Client: The target is a nucleotidyltransferase domain-containing protein from Rhodothermales: MSAAPTSPSDDAPPWPTPDPSHVQAAVRQLVDAFDPLRIVVFGSFAREEMHPSSDLDLLVVLPEVDHKRDAAVAMRRELSDLPVSKDIVVATPEEIEARRESTWHIIARALDDGITVYSKDQDHVRATPAR

The starting antibody Fv, numbered sequentially along each chain, is: VH: QVQLQQSGTELKKPGASVKISCKATGYIFTWYPIEWIKQRPGHGLEWIGEIDPKDGETNYNENFKGKATFTANTSSNTVYMQLSSLTSEDSAVYYCARIFLFINFYYWGQGTLVTVSA VL: DIVMTQSQKFMSTSVGDRVSVTCKASQNIKNYLAWYQEKPGQSPKTLIYSASIRYSGVPDRFTGSASGTDFTLTITNVQSEDLAEYFCQQYSDTPLTFGGGTKLEIK

Structure prediction before any mutation:
């Protein structure tokens, strides 16, 4: 993205619109720091509806987590060098299964309209050859 | 809603050239490369190459260097593929497609049939 | 170039059955594999990416799996609208390459 000159208006948004390079950087940094099972981009980015004030919405799946709020804070701190507004939801596989039928829950929404951009099990997604 | 709309059927003589268009709507055109794929019955699918409309950078399958040339017009959100020196082996359906991030072909155009006959 | 082999070019099945389409890569491609469905008269549509992840809106009766360089698309509870040709495709390295396709007939 070649930068246009800044607008003379003082009403410019405080954050640039998240773009694909921000997603790639976030995935790289989160994988390196937290070794997640899966990362899902959801919300307006995944729906191709990004606008200047849009957030980058990420669902990060960990095998287990003691405190989800502490994990989300740590992930936001890890991504502090990305100059975009971001929203991080942390989940476990057990929570995903428990929320599968809850169409209003943030985890279910993320899975319904989200796009998985990272999966840890790159060439081994099953324990048995038949399934 | 993401759409890739291709130009219509082409009937050409050997030795001619053809230019196929692919108009992209529903997303930020310069964010993603556009891929081109050839489908010929009995020969499966072949990746021709890609163009990044952000800077016009191209990457061609070696088998199509000299045959295919990609260009992009950011004013009209349109990518073009020109095929030169047409032979009967160029008769095929040609698709444009777009990836999503580093995930492969998420969106496909409707295809453009090119027929080369004497 | 990475060769993708779909050894079965034609398969026949019945509504309600389970069928598996196989694809073999000539070298390690990790999980950089996609499955496409091409119905008669339509352009290809993405079913699976990253070997096992369903594209948005794809029914969960379609599943992808891998064992080493062997990849499988499994369709459970086959429906009449699943009549199509199925292609695997690797995106581990350029040139991007496709399997030869497997035509699924529903009887």
């Amino acid at each position: 993205m070649s930068a246009a000159p800044t607008s003379p208006s003082d009403d410019a948004p405080p954050w640039p619109t998240p773009d694909p390079s921000h997603v790639q950087a976030a995935v790289r940094q989160l994988v390196d720091a937290f070794d997640p099972l899966r990362i899902v981009v959801f919300g307006s980015f995944a729906r191709e509806e990004m606008h200047p004030s849009s957030d980058l919405d990420l669902l990060v799946v960990l095998p287990e987590v003691d405190h989800k709020r502490d994990a989300a804070v740590a992930m936001r701190r890890e991504l502090s060098d990305l100059p975009v507004s971001k929203d991080i939801v942390v989940a476990t596989p057990e929570e995903i299964e428990a929320r599968r039928e809850s169409t209003w829950h943030i985890i279910a929404r993320a899975l319904d309209d989200g796009i998985t951009v990272y999966s840890k099990d790159q060439d081994h997604v099953r324990a048995t050859p038949a399934r | 809603q993401v759409q890739l709309q291709q130009s219509g059927t082409e009937l050409k003589k050997p030795g001619a050239s053809v230019k196929i268009s692919c108009k992209a709507t529903g997303y930020i055109f310069t964010w993603y490369p556009i891929e081109w794929i050839k489908q010929r019955p009995g020969h499966g699918l072949e990746w021709i190459g890609e163009i990044d409309p952000k800077d016009g950078e191209t990457n061609y399958n070696e088998n199509f260097k000299g045959k295919a040339t990609f260009t992009a017009n950011t004013s009209s959100n349109t990518v073009y593929m020109q095929l030169s020196s047409l032979t009967s082996e160029d008769s095929a359906v040609y698709y444009c497609a777009r990836i999503f991030l580093f995930i492969n072909f998420y969106y496909w155009g409707q295809g453009t049939l090119v027929t080369v006959s004497a | 170039d990475i060769v993708m082999t779909q050894s079965q070019k034609f398969m026949s099945t019945s509504v309600g059955d389970r069928v598996s389409v196989t694809c073999k890569a000539s070298q390690n491609i990790k999980n950089y594999l996609a499955w496409y469905q091409e119905k008669p008269g339509q352009s290809p549509k993405t079913l699976i990416y990253s070997a096992s992840i369903r594209y948005s809106g794809v029914p969960d009766r379609f599943t992808g799996s891998a064992s080493g360089t062997d990849f499988t698309l499994t369709i459970t509870n086959v429906q009449s609208e699943d009549l199509a040709e199925y292609f695997c495709q690797q995106y581990s390295d350029t040139p991007l390459t496709f399997g030869g396709g497997t035509k699924l007939e529903i009887k």

Consultant: All structures and binding outcomes here are computed, not measured.

Client: The first round is heavy F102→W + light S56→R. In CDR-H3, F102 packs against target Q24 and V117; in CDR-L2, S56 grazes target D112. Is this likely to hurt the interaction?

Consultant: No, it should help, and this becomes the working design. W102 adds target P129 and a hydrogen bond to V117's backbone. R56 hydrogen-bonds to the target backbone at A46 and D113. Both supply donors able to reach the backbone, so either could be responsible.

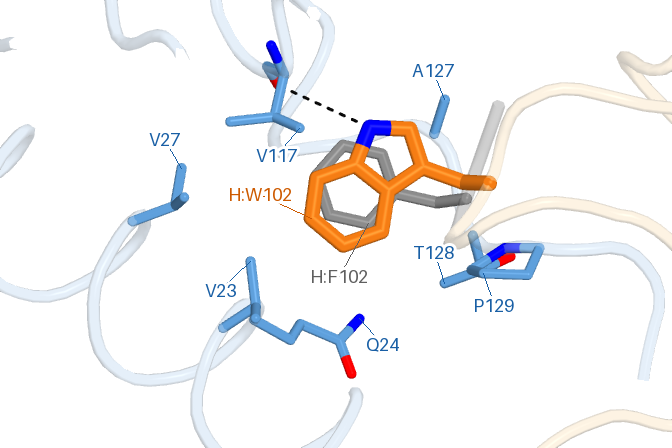
Heavy F102→W near target Q24, V117 and P129, with the old side chain gray, the new orange and target residues blue. Dashes in these pictures mark polar contacts in a single prediction; the description keeps to bonds found in a majority of the models.

Client: Next is heavy Y27→I + heavy Y32→Q + light Y49→D + light Y55→F. Respectively, these tyrosines brush target E48, lie against P20, hydrogen-bond to T116's backbone and pack against I115. True or false: binding weakens.

Consultant: True, as predicted. I27 gains packing on target E48, but Q32 only skims P20, and D49 and F55 lose steady contact. Those losses probably outweigh the gain.

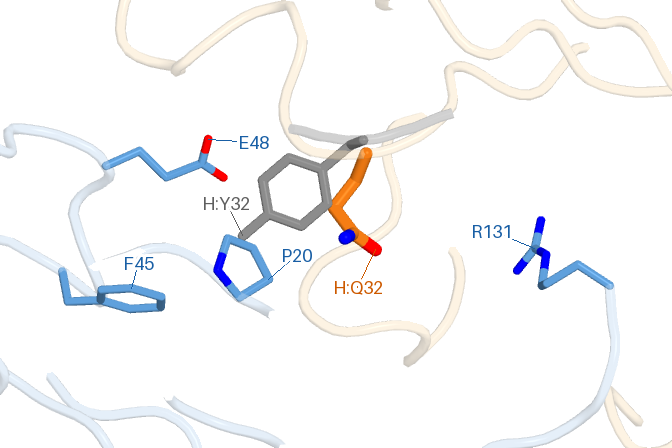
Heavy Y32→Q near target P20, F45 and E48.

Client: Does heavy Y27→R + light Y49→L hurt binding? Y27 grazes target E48, and the framework residue Y49 bonds to T116.

Consultant: Yes, badly, in the prediction. No reliable pose emerges. Leucine cannot make tyrosine's hydrogen bond, a possible cause, though R27 may share the blame.

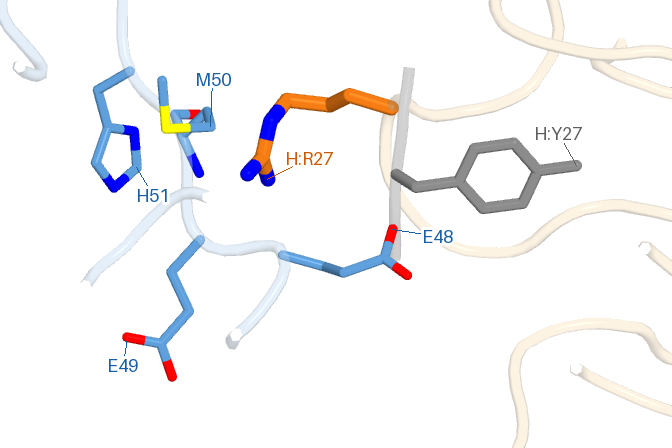
Heavy Y27→R overlaid on the earlier pose, near target E48 and E49.

Client: Heavy I99, in CDR-H3, lightly touches target P129 and R131. Is heavy I99→K a stronger binder or a weaker one?

Consultant: A stronger one by prediction, so it is kept. The pose shifts and K99 has no steady target contact, leaving the gain unexplained.

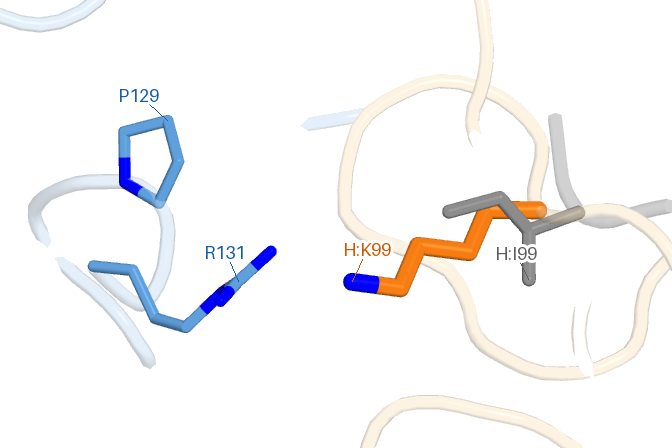
Heavy I99→K near target P129 and R131.

Client: Is heavy Y32→W + heavy F100→K + heavy W102→T + light Y91→I an upgrade? Y32 touches target P20; F100 covers F45, A46, E48 and I115; W102 spans V23, Q24, V27, V117 and P129. Y91 has no steady partner.

Consultant: No, a large predicted downgrade, without a dependable pose. Replacing two central rings with a charge and a small polar group probably strips away hydrophobic packing.

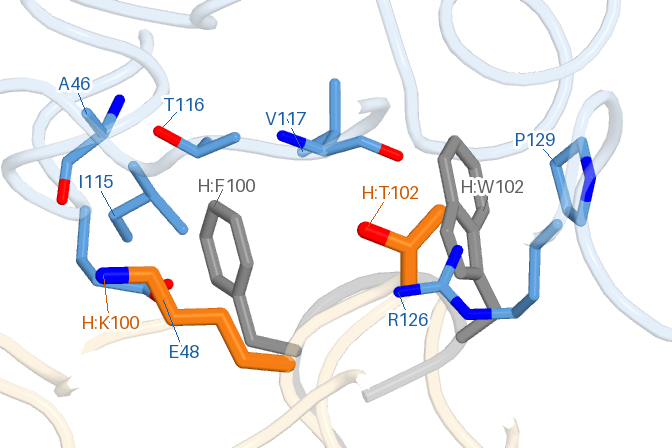
Heavy W102→T + heavy F100→K overlaid on the earlier pose, near target E48, I115 and V117.

Client: Judge heavy F100→A + heavy W102→F + heavy Y107→K. F100 and W102 hold those same patches, and Y107 hydrogen-bonds to target E48. Does binding drop?

Consultant: Yes, predicted binding drops sharply, and the pose is uncertain. The starting design managed with F102, so I suspect the lost rings at 100 and 107 more.

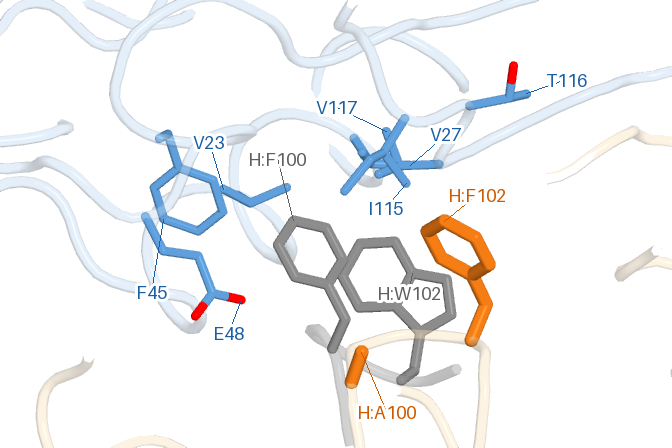
Heavy W102→F + heavy F100→A near target F45, I115 and V117.

Client: Would heavy Y27→F + heavy D55→N + heavy N104→A harm the interaction? Only Y27 meets the target, faintly, at E48.

Consultant: No, it should help, and all three carry forward. F27 still skims E48 and the others remain out of steady contact. Any benefit may be indirect, perhaps through loop shape.

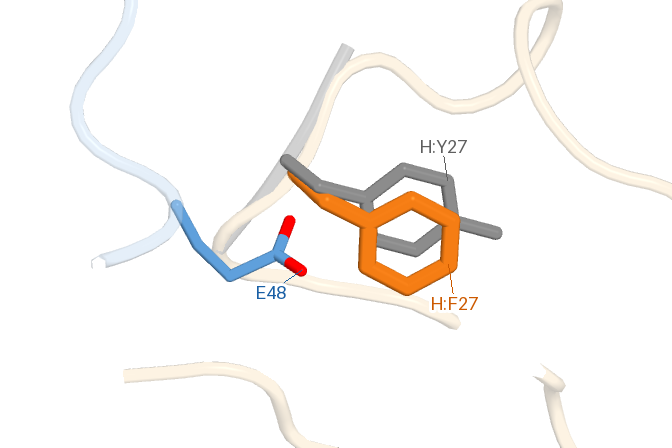
Heavy Y27→F near target E48.

Client: Now heavy I103→L + heavy Y106→D + light R56→S + light D93→S. I103 rests on target V117 and Y106 on I115; R56 bonds to A46 and D113; D93 has no steady partner. True or false: binding suffers.

Consultant: False; predicted binding is about equal, and the working design stays. L103 barely reaches the target, and the other three make no steady contact. The pose shifts, and heavy I28 gains a backbone hydrogen bond to target E48, which may compensate.

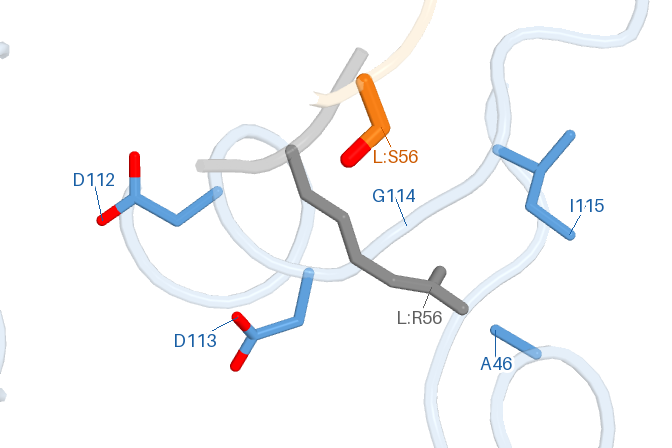
Light R56→S near target A46 and D113.

Client: Does heavy R98→M + light Y49→F + light I53→F hurt? R98 forms a salt bridge with target E48, Y49 packs against I115 and bonds to T116, and I53 grazes R38, T116 and T128.

Consultant: Yes, predicted binding falls steeply, with no trustworthy pose. Methionine lacks the charge and F49 the hydroxyl, so two polar anchors probably go together.

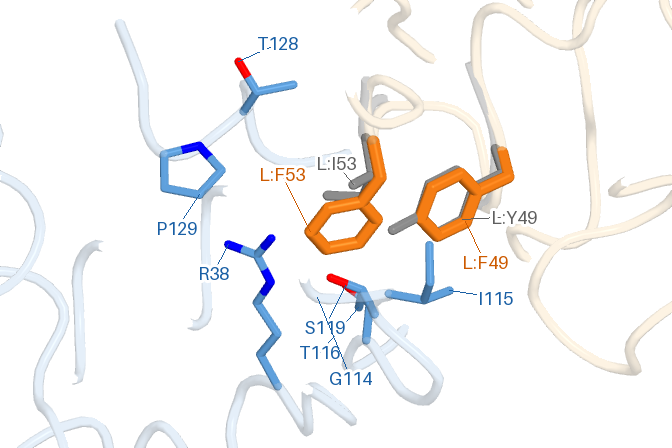
Light I53→F + light Y49→F overlaid on the earlier pose, near target R38, I115 and T116.

Client: Is heavy F100→V + light R54→Y stronger or weaker? F100 covers target F45, A46, E48 and I115, while R54 touches T128.

Consultant: Weaker, in the model. V100 retains only target I115, and Y54 meets P129 and R131. Valine is hydrophobic but seems too short to span this patch.

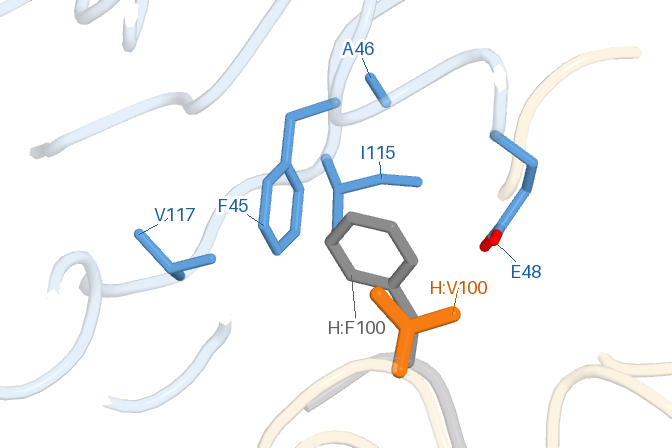
Heavy F100→V near target F45, A46, E48 and I115.

Client: Is heavy R98→Y + heavy L101→Q an upgrade? R98 pairs with target E48, and L101 nestles against P20, V23 and F45.

Consultant: No, a large predicted downgrade, with no credible pose. The salt bridge is removed again, and a polar amide probably suits L101's greasy surroundings poorly.

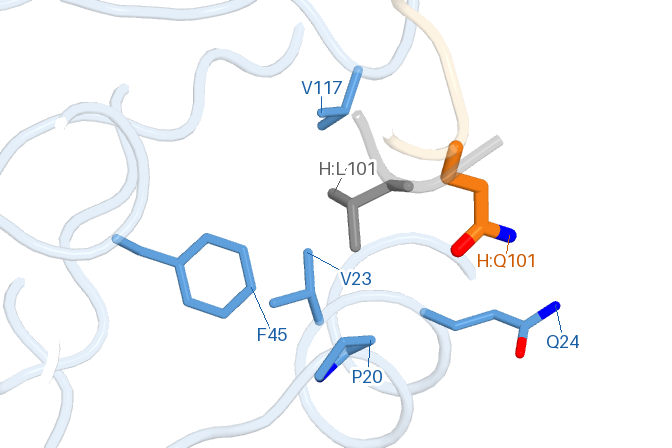
Heavy L101→Q overlaid on the earlier pose, near target P20, V23 and F45.

Client: Judge heavy W31→Y + heavy Y107→K + light N31→S. In CDR-H1, W31 covers target T17 through P20 and M50. Y107 bonds to E48, and N31 to S119's backbone. Does binding drop?

Consultant: Yes, it is predicted to drop. In a shifted pose, Y31 gains backbone hydrogen bonds to target T17 and P18 but loses M50, and S31 merely brushes D121. K107 makes no steady contact, suggesting positive charge cannot substitute for tyrosine beside E48.

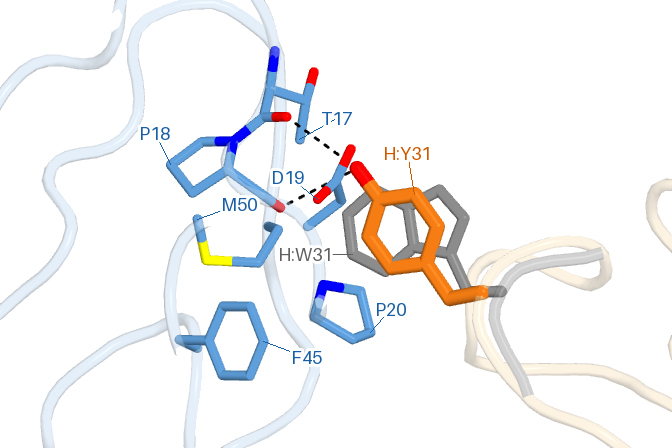
Heavy W31→Y near target T17, P18, P20 and M50.

Client: Is heavy I103→L + light R56→S + light D93→S likely to hurt? I103 touches target V117, R56 bonds to A46 and D113, and D93 lacks a steady partner.

Consultant: Yes, predicted binding declines. L103 keeps target V117, but S56 only grazes D112, plausibly too short for arginine's bonds. These mutations broke even alongside heavy Y106→D, so their cost depends on context.

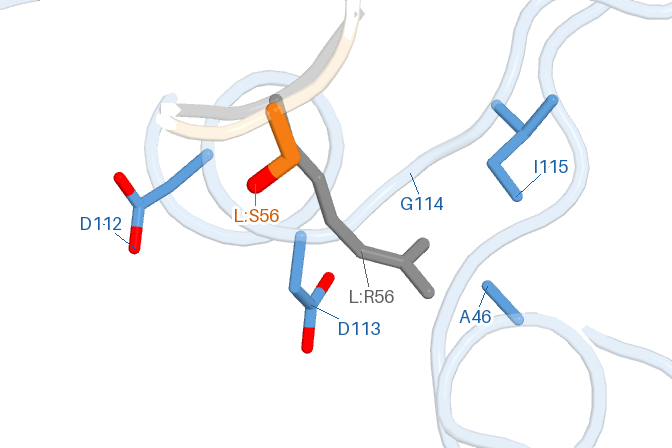
Light R56→S near target A46, D112 and D113.

Client: Take heavy I103→L + heavy Y106→M + light D93→S + light L96→Y. I103 touches target V117 and Y106 touches I115; the light pair has no steady contacts. True or false: binding weakens.

Consultant: False; predicted binding improves, making this the working design. L103 holds target V117, while the others make no steady contact, so contacts don't explain the gain. Success with L103 and S93 here casts further suspicion on light R56→S in the previous round.

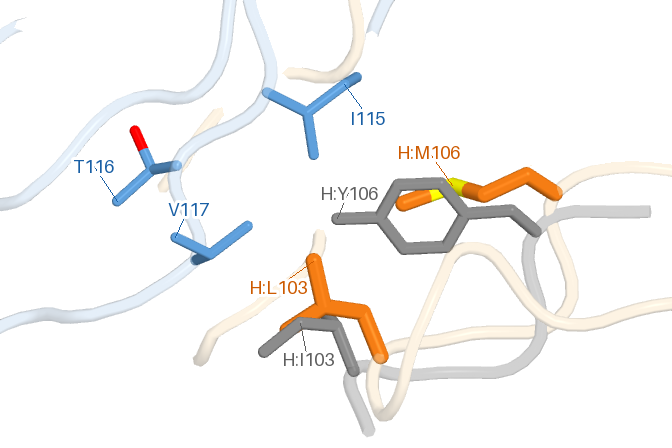
Heavy I103→L + heavy Y106→M near target I115 and V117.

Client: Does heavy L101→T + heavy W102→H + light Y32→F + light Y49→W hurt? L101 and W102 cover the target from P20 to V27, plus F45 and V117. Y49 bonds to T116, and Y32 has no steady partner.

Consultant: Yes, severely, according to the model. The pose moves and F32 finds new packing around target V27, but T101 loses V23, H102 leaves that helix, and W49 scarcely touches T116. The new packing apparently cannot replace those anchors.

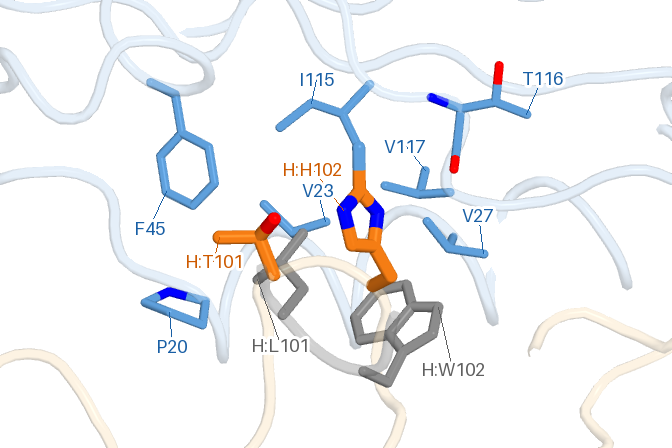
Heavy W102→H + heavy L101→T near target V23, V27 and V117.

Client: Is heavy Y107→H + light Y32→L stronger or weaker? Y107 packs against and bonds to target E48; Y32 makes no steady contact.

Consultant: Neither; predicted binding is equivalent, so the working design stands. The pose shifts and L32 meets target H124. H107 preserves the E48 hydrogen bond, which may be why it is tolerated.

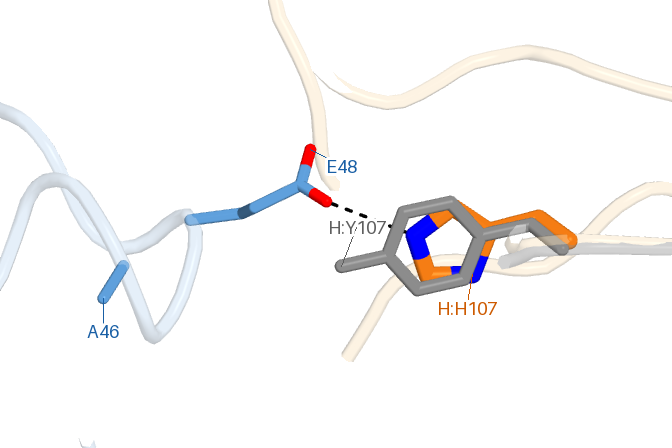
Heavy Y107→H near target A46 and E48.

Client: Which design is best overall, and what does this target want?

Consultant: The design from round fourteen, predicted to bind far better than the start: VH: QVQLQQSGTELKKPGASVKISCKATGFIFTWYPIEWIKQRPGHGLEWIGEIDPKNGETNYNENFKGKATFTANTSSNTVYMQLSSLTSEDSAVYYCARKFLWLAFMYWGQGTLVTVSA VL: DIVMTQSQKFMSTSVGDRVSVTCKASQNIKNYLAWYQEKPGQSPKTLIYSASIRYRGVPDRFTGSASGTDFTLTITNVQSEDLAEYFCQQYSSTPYTFGGGTKLEIK

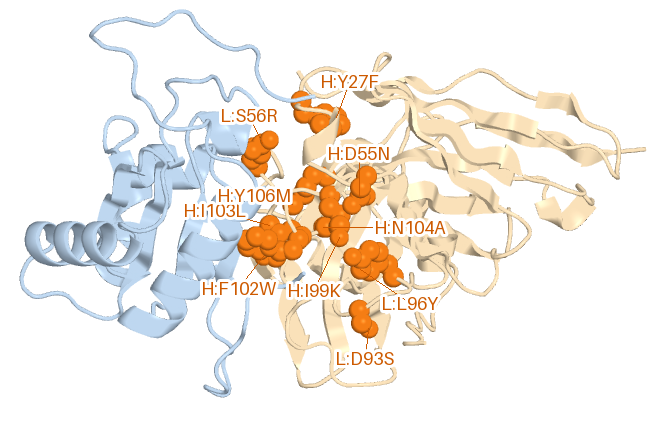
The final complex, target pale blue and binder pale orange, with side chains that differ from the start as orange spheres.

The predictions favor a hydrophobic CDR-H3 center: an aromatic ring at heavy 100 over target F45, A46 and I115, leucine at 101 against P20 and V23, and tryptophan at 102 bridging the V23 helix and V117 strand. Heavy W31 and Y32 cover the target around P20.

Around that center, they favor precise polar partners: heavy R98 and a hydrogen-bonding ring at heavy 107 for target E48, light Y49 for T116's backbone, and light R56 for the backbone at A46 and D113.

They argue against small or polar replacements at heavy 100 through 102, neutralizing heavy R98 or replacing light Y49. Most of that evidence comes from combined mutations, so individual contributions remain inferences.